Researcher: The target is 8-oxo-dGTP diphosphatase from Thermoplasmata, possibly a single domain of it: MVEVSAGIIIHDSKILCFQKGVVKHPYLSNKWEFPGGKAEKGEDPKDTIIRELSEELRMDISHQKIEFLCDTEYDYPDFHLLMHSFLIFVNDPQFTLTEHISSKWCTVEELNEIDWAEADKAVVKAIEEYYA

The starting design is a 94-residue minibinder: QLARVSAEELTRRLAEILSREPEEAYNPAALERFYQAIKANPNLSPEERRAAYREYYRRYSAYQRIKNLLRRLRRKPGAYEAFRARFPQVFAQQ

The predicted pose of the binder on its target:
């Protein structure tokens, strides 16, 4: 089982979406995702997302409103994924891409037009329910 | 609009979650105590700490599902009050 935290970055009611490059698993290559990563030893999933966004986007969310959204699971061909997803309401939307190849600010309605990695589709549904 | 759900189906989903989940799924104070107990425990190994946080977020996810379903049920005439009478523990404060 792979256990990760994911961050849904929100500014002015828009959601920041990120595109992966070419990666080891072809079903993830060039797909869109919410940024994040694996916990370090004993790390609280909330602290994982704070650290990962600093590393991946140069974004400091330690003083921002962070709200747990949901847990989701997905069976990929090569691994089982457990994902802890957090809403992150940022005052300053500035960021630097260090890992992802593209990004896009989307309204909630526009999320359905994004070519999501399969596991992230359940998170999109949770976001839609949050804003319903 | 295709996701419209009857009061009966909302009540069934709520009852199903409540039958399977511990108190933290409907008592936010209990959920917070669970979290603080993990943070305050110096004797957890990193692996034990990871497992404890995993269980915390699993319970929190159930809490969010119940909260969302209750929000939807409140919009159904009479059904919400019938639910409150049937499951008073969901509305008790600690």
């Amino acid at each position: 089982m792979v256990e990760v935290s994911a961050g849904i970055i929100i500014h002015d009611s828009k959601i920041l979406c990120f595109q992966k490059g070419v990666v080891k698993h072809p079903y993830l290559s060039n797909k869109w995702e919410f940024p994040g990563g694996k916990a370090e030893k004993g790390e609280d999933p909330k602290d994982t997302i704070i650290r990962e966004l600093s590393e991946e986007l140069r974004m400091d969310i330690s003083h921002q409103k962070i709200e747990f959204l949901c847990d989701t699971e997905y069976d990929y061909p090569d691994f089982h994924l457990l994902m802890h997803s957090f809403l992150i309401f940022v005052n300053d939307p500035q960021f630097t891409l260090t890992e992802h190849i593209s990004s896009k600010w989307c309204t909630v309605e526009e999320l359905n037009e994004i070519d999501w990695a399969e596991a992230d589709k359940a998170v999109v549904k949770a976001i839609e329910e949050y804003y319903a | 609009q295709l996701a419209r759900v009857s009061a009966e189906e909302l009540t069934r989903r709520l009852a199903e979650i409540l039958s399977r989940e511990p108190e933290e799924a409907y008592n936010p104070a209990a959920l917070e105590r669970f979290y603080q107990a993990i943070k305050a425990n110096p004797n957890l190994s990193p692996e034990e700490r990871r497992a404890a946080y995993r269980e915390y977020y699993r319970r929190y996810s159930a809490y969010q599902r119940i909260k969302n379903l209750l929000r939807r049920l409140r919009r159904k005439p009479g059904a919400y009050e019938a639910f409150r009478a049937r499951f008073p523990q969901v509305f008790a404060q600690q």

Where do they meet?

Modeller: All structures and binding changes here are computed, not measured. The binder's third helix lies across the target's Lys41 to Pro45 stretch and a strand surface bearing Glu3, Phe68, Leu82 and Phe86, then reaches Glu129 near its C-terminus. The binder's second helix adds Tyr35. Each step makes substitutions in the working design, the best binder so far.

Researcher: Does phenylalanine in place of Tyr35, with glutamine in place of Arg49, enhance predicted affinity?

Modeller: No, it is greatly diminished, and the model finds no reliable pose. Tyr35 hydrogen-bonds to the target's Asp44, which phenylalanine cannot do, and Arg49 rests against the target's Gly42. Either substitution could be responsible.

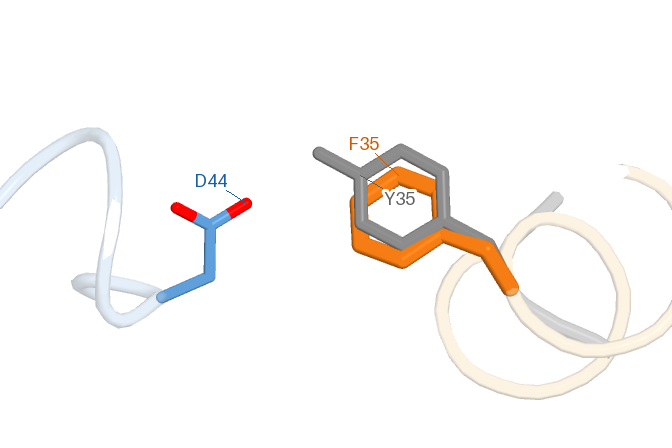
Phenylalanine in place of Tyr35 near the target's Asp44, with the old side chain gray, the new one orange and target residues blue. These views use one predicted model apiece and draw its polar contacts as dashes; the text goes by what most predictions agree on, which may be fewer bonds.

Researcher: Is lysine in place of Arg54 a predicted downgrade?

Modeller: Yes, a large one, with no dependable pose. Arg54, on the third helix, forms a salt bridge with the target's Glu3 and lies against its Met1 and Leu82. Lysine keeps the charge, so arginine's reach and flat, hydrogen-bonding tip probably matter too.

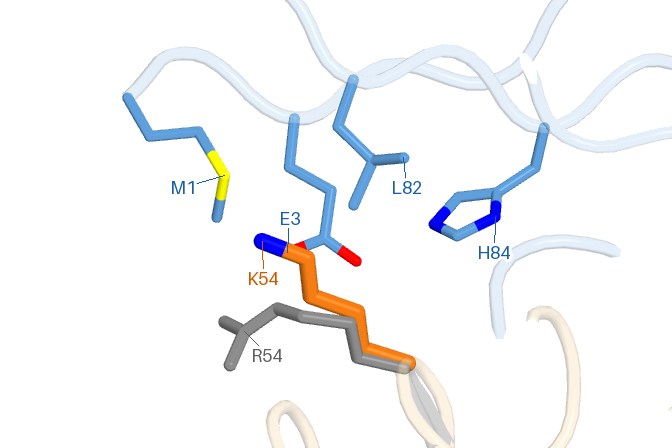
Lysine in place of Arg54, laid onto the earlier pose, with the target's Met1, Glu3, Leu82 and His84.

Researcher: What affinity change is expected from valine in place of Leu2?

Modeller: None to speak of. Leu2, in the binder's opening loop, has no lasting contact. Valine touches the target's Glu129 and Ala132, apparently to little effect.

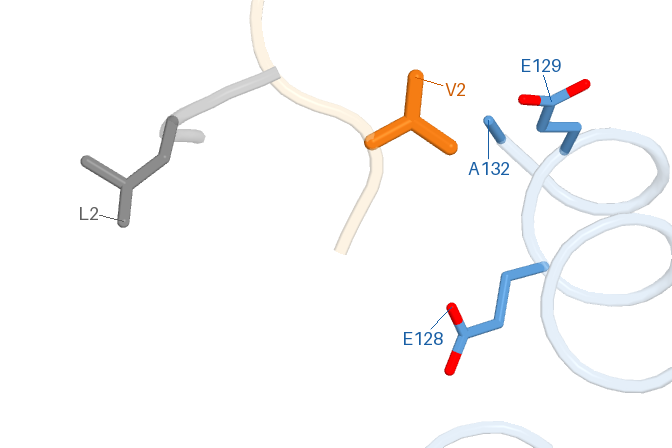
Valine in place of Leu2, the old binder laid onto the new pose, with the target's Glu128, Glu129 and Ala132.

Researcher: Would serine in place of Asn43, with asparagine in place of Gln93, mature affinity?

Modeller: No, predicted affinity stays flat. Both are polar swaps in binder loops that make no sustained contact before or after.

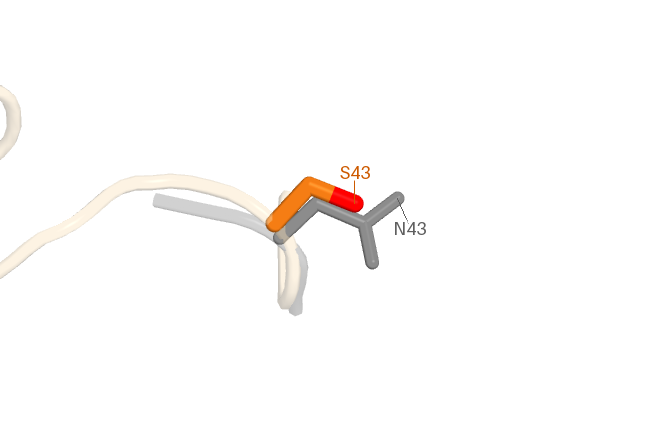
Serine in place of Asn43, with no target residue close enough to draw.

Researcher: Is the binder improved by serine in place of Arg50?

Modeller: It appears so: predicted binding strengthens. This third-helix position gives up a salt bridge with the target's Glu3 for a hydrogen bond to its Gly42 backbone. The binder's Pro46 gains a backbone hydrogen bond to that glycine, its Glu47 a salt bridge with the target's Lys41, and its Ser61 contact with the target's Cys70. A small side chain plausibly lets the helix settle against the loop. Ser50 joins the working design.

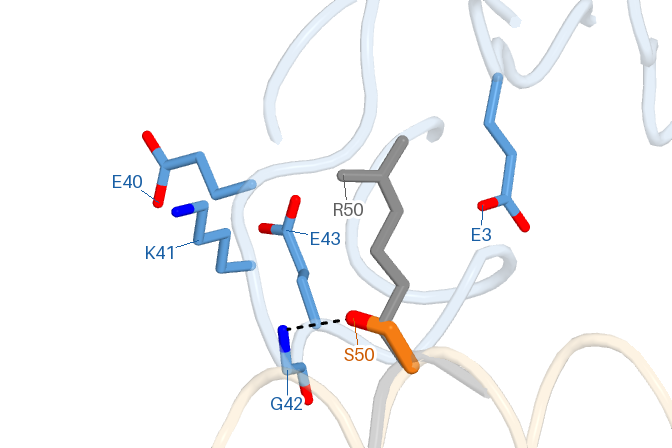
Serine in place of Arg50, with the target's Glu3 and Glu40 to Glu43.

Researcher: Does leucine in place of Ala79 enhance modelled affinity?

Modeller: No, it is diminished. Neither residue at this fourth-helix position holds a contact with the target, so the interface doesn't explain the loss.

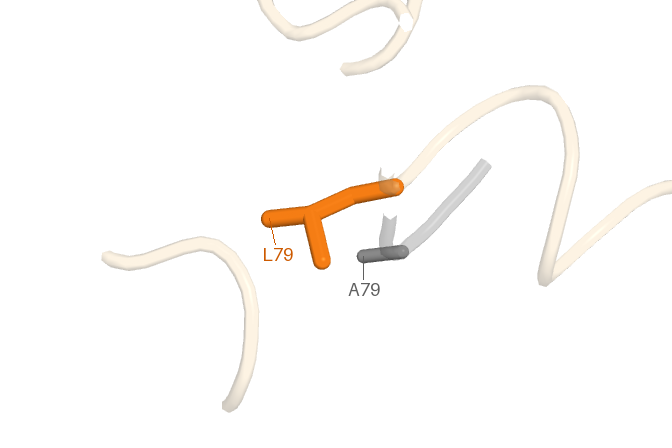
Leucine in place of Ala79, with no target residue within drawing range.

Researcher: Should phenylalanine in place of Leu2, with glutamate in place of Arg54, count as a downgrade?

Modeller: Yes, a severe one in the prediction, leaving no trustworthy pose. Leu2 rests on the target's Glu129 in the working design, while Arg54 pairs with its Glu3. Glutamate would put like charges together, a plausible cause, though the phenylalanine may contribute.

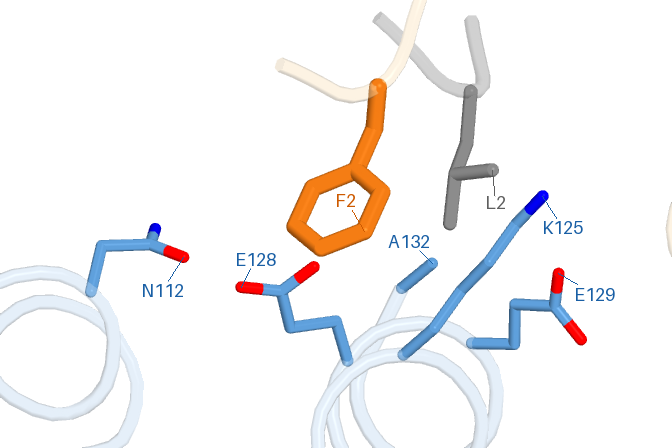
Phenylalanine in place of Leu2, laid onto the earlier pose, with the target's Asn112, Lys125, Glu128, Glu129 and Ala132.

Researcher: What is expected from valine in place of Leu2 together with serine in place of Asn43?

Modeller: No real change in predicted affinity. Position 2 loses the target's Glu129, the binder's Ser61 loses the target's Cys70, and position 43 stays clear. Those lost contacts seem dispensable.

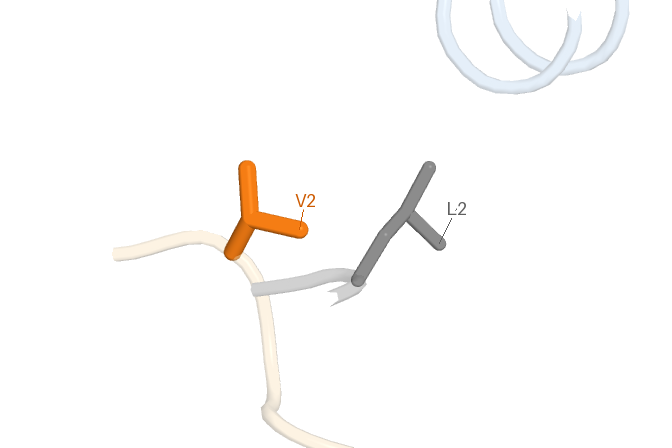
Valine in place of Leu2, the old binder laid onto the new pose, with no target residue near enough to draw.

Researcher: Would serine in place of Asn43, with isoleucine in place of Arg72, be affinity-maturing?

Modeller: Yes, it matures predicted affinity. Position 43 still has no stable contact. On the third helix, Arg72 only grazes the target's Glu129, and isoleucine only grazes its Ala132. Such faint contacts don't explain the gain, and neither substitution is seen alone. Both enter the working design.

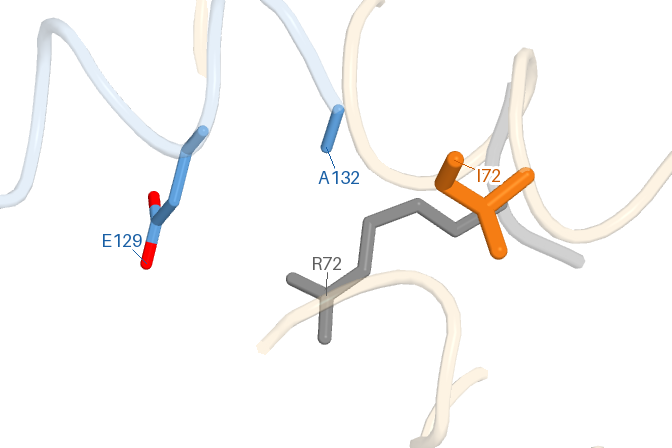
Isoleucine in place of Arg72, with the target's Glu129 and Ala132.

Researcher: Is the binder improved by serine in place of Gln1?

Modeller: It appears not; predicted binding holds level. The terminal glutamine just brushes the target's Glu128, so there is probably little to lose when serine lets go.

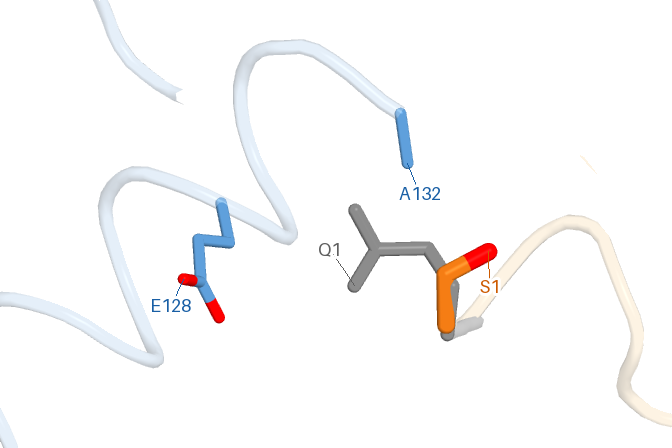
Serine in place of Gln1, with the target's Glu128 and Ala132.

Researcher: Does glutamine in place of Arg13, with arginine in place of Tyr60, enhance affinity?

Modeller: No, modelled affinity is diminished. Position 13, on the first helix, stays off the target. Arginine at 60 still meets the target's Phe68, but the binder's Gln64 loses its hydrogen bond to that residue's backbone. An aromatic ring may suit Phe68 better, though the pair's effects can't be separated.

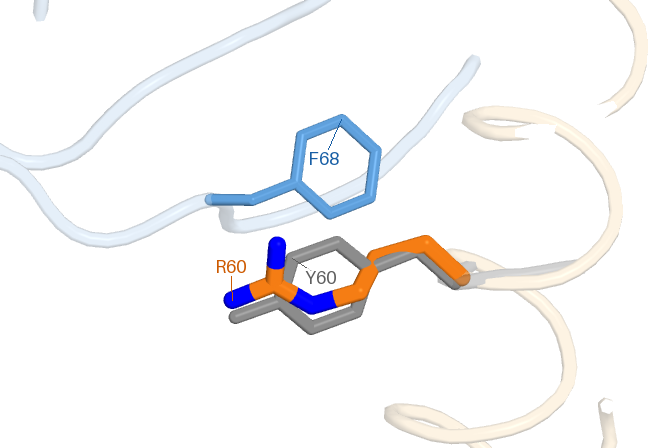
Arginine in place of Tyr60, with the target's Phe68.

Researcher: Is aspartate in place of Tyr53 a downgrade?

Modeller: Yes, a steep predicted one, and no convincing pose emerges. Tyr53, on the third helix, covers the target's Glu43, Asp44 and Pro45. Aspartate likely both removes that broad surface and brings negative charge to an acidic patch.

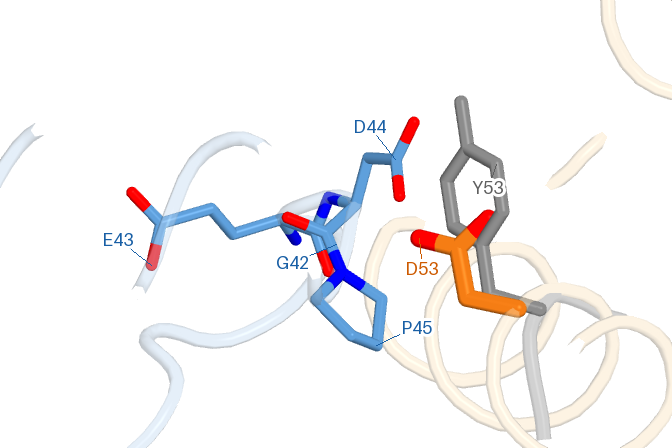
Aspartate in place of Tyr53, laid onto the earlier pose, with the target's Gly42 to Pro45.

Researcher: What affinity change is expected from valine in place of Phe91?

Modeller: Essentially none. This fifth-helix position has no regular contact with the target as either residue.

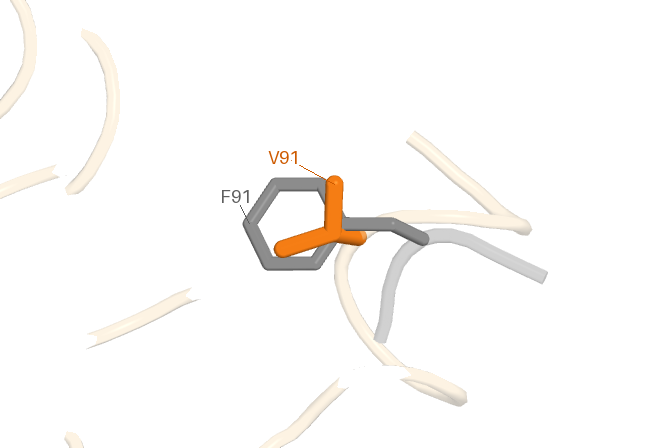
Valine in place of Phe91, with no target residue close enough to draw.

Researcher: Would arginine in place of Tyr53 mature affinity?

Modeller: No, it erodes predicted affinity. Arginine hydrogen-bonds to the target's Gly42 backbone and lies on Asp44, but gives up Glu43 and Pro45. The binder's Tyr35 stops packing on the target's Asp44, and its Pro46 loses the target's Lys41 and Gly42, although its Asn68 gains contact with the target's Glu129. Complementary charge seems a poor replacement for the ring's fit.

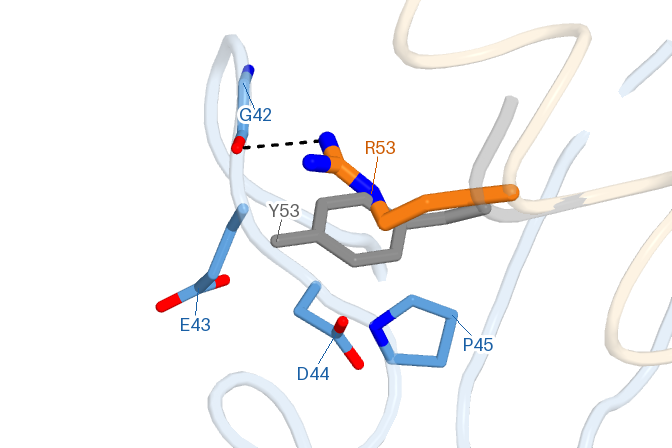
Arginine in place of Tyr53, with the target's Gly42 to Pro45.

Researcher: Is the binder improved by asparagine in place of Arg54?

Modeller: It appears not; predicted binding worsens sharply. Asparagine hydrogen-bonds to the target's Glu3 and His84, and the binder's Gln64 gains a bond to the target's Glu67. These apparently cannot replace arginine's salt bridge and its packing against the target's Met1, Glu3 and Leu82.

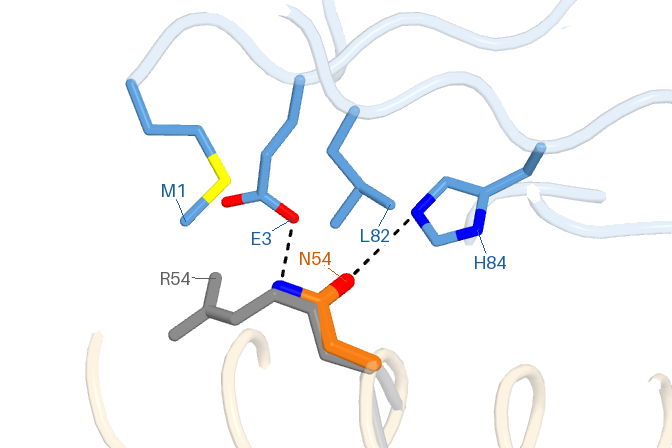
Asparagine in place of Arg54, with the target's Met1, Glu3, Leu82 and His84.

Researcher: Does glutamine in place of Arg54 enhance affinity?

Modeller: No, predicted affinity is diminished, though less drastically than with asparagine. Glutamine hydrogen-bonds to the target's Glu3 and still lies against Glu3 and Leu82, but loses Met1 and the salt bridge. Taken with lysine's result, this suggests the position needs both length and a flat hydrogen-donating tip, ideally positively charged.

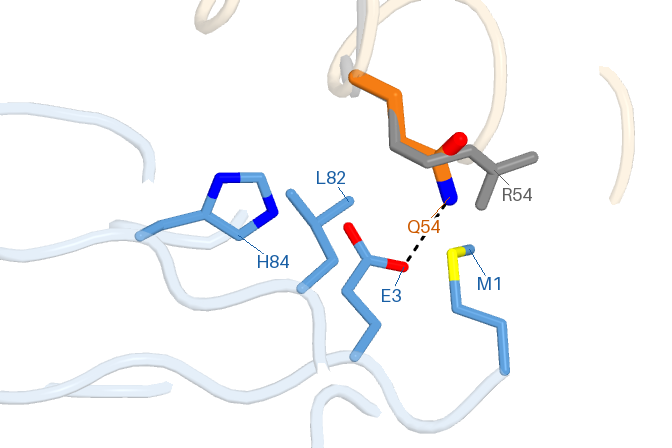
Glutamine in place of Arg54, with the target's Met1, Glu3, Leu82 and His84.

Researcher: Is valine in place of Leu2, with aspartate in place of Arg4, a downgrade?

Modeller: No, essentially a lateral move in the model. Position 2 keeps touching the target's Glu129, and position 4, in the same loop, stays uninvolved. The binder's Gln64 gains a hydrogen bond to the target's Glu67, and its Leu69 meets the target's Glu129, without evident benefit.

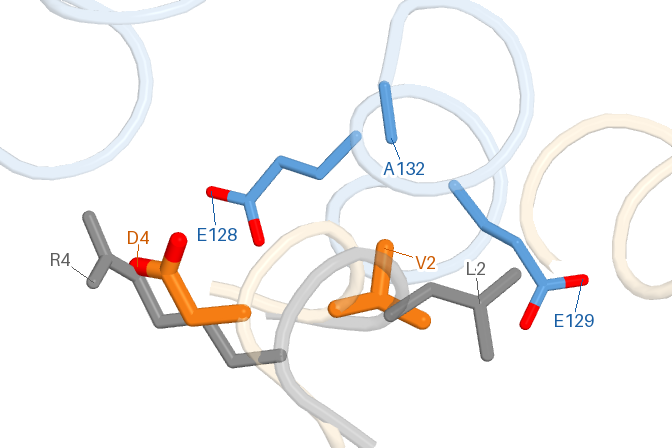
Valine in place of Leu2 and aspartate in place of Arg4, with the target's Glu128, Glu129 and Ala132.

Researcher: What affinity change is expected from tryptophan in place of Tyr35?

Modeller: A decrease. Tryptophan still hydrogen-bonds to the target's Asp44 but no longer nestles against it. The bond alone seems insufficient, and the bulkier ring may fit less well.

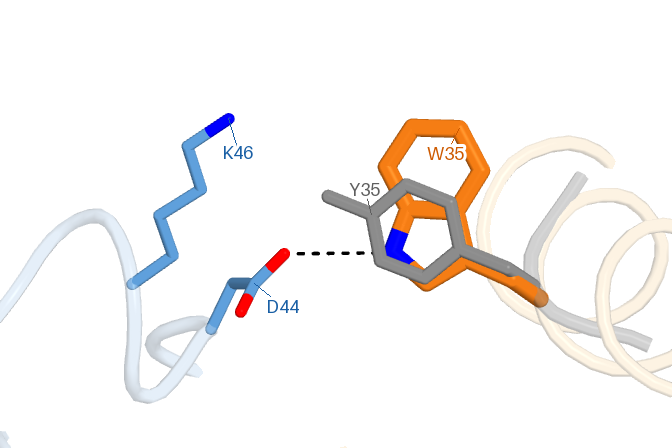
Tryptophan in place of Tyr35, with the target's Asp44 and Lys46.

Researcher: Which design comes out best overall?

Modeller: The one carrying Ser43, Ser50 and Ile72, which has a confidently modelled interface and is predicted to bind better than the start: QLARVSAEELTRRLAEILSREPEEAYNPAALERFYQAIKANPSLSPEERSAAYREYYRRYSAYQRIKNLLRILRRKPGAYEAFRARFPQVFAQQ

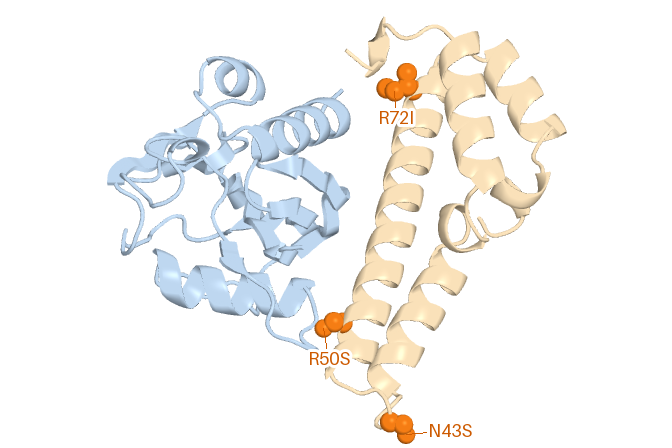
The whole final complex, target pale blue and binder pale orange, with side chains that differ from the start as orange spheres.

Researcher: What does this target want from a binder?

Modeller: The predictions favor arginine at binder position 54, pairing with the target's Glu3 and lying over Met1 and Leu82. They favor tyrosines at 35 and 53 against the target's Glu43 to Pro45 stretch, and a small serine at 50, which seems to let the binder's Pro46 and Glu47 engage the target's Lys41 and Gly42. Ser43 and Ile72 are favored as a pair.

Further along, the binder's Tyr57, Tyr60, Ser61 and Gln64 cover the surface around the target's Phe68, while its Arg71 and Arg75 hydrogen-bond to the target's C-terminal backbone. No step isolates their contributions.

The predictions argue against lysine, amides or probably an acid at 54, charged side chains at 53, tryptophan at 35 and leucine at 79. The substitutions at 1, 4, 91 and 93, and valine at 2, make little difference. Where the binder's side chains fit closely, preserving that fit appears to count for more than keeping a charge or adding a hydrogen bond.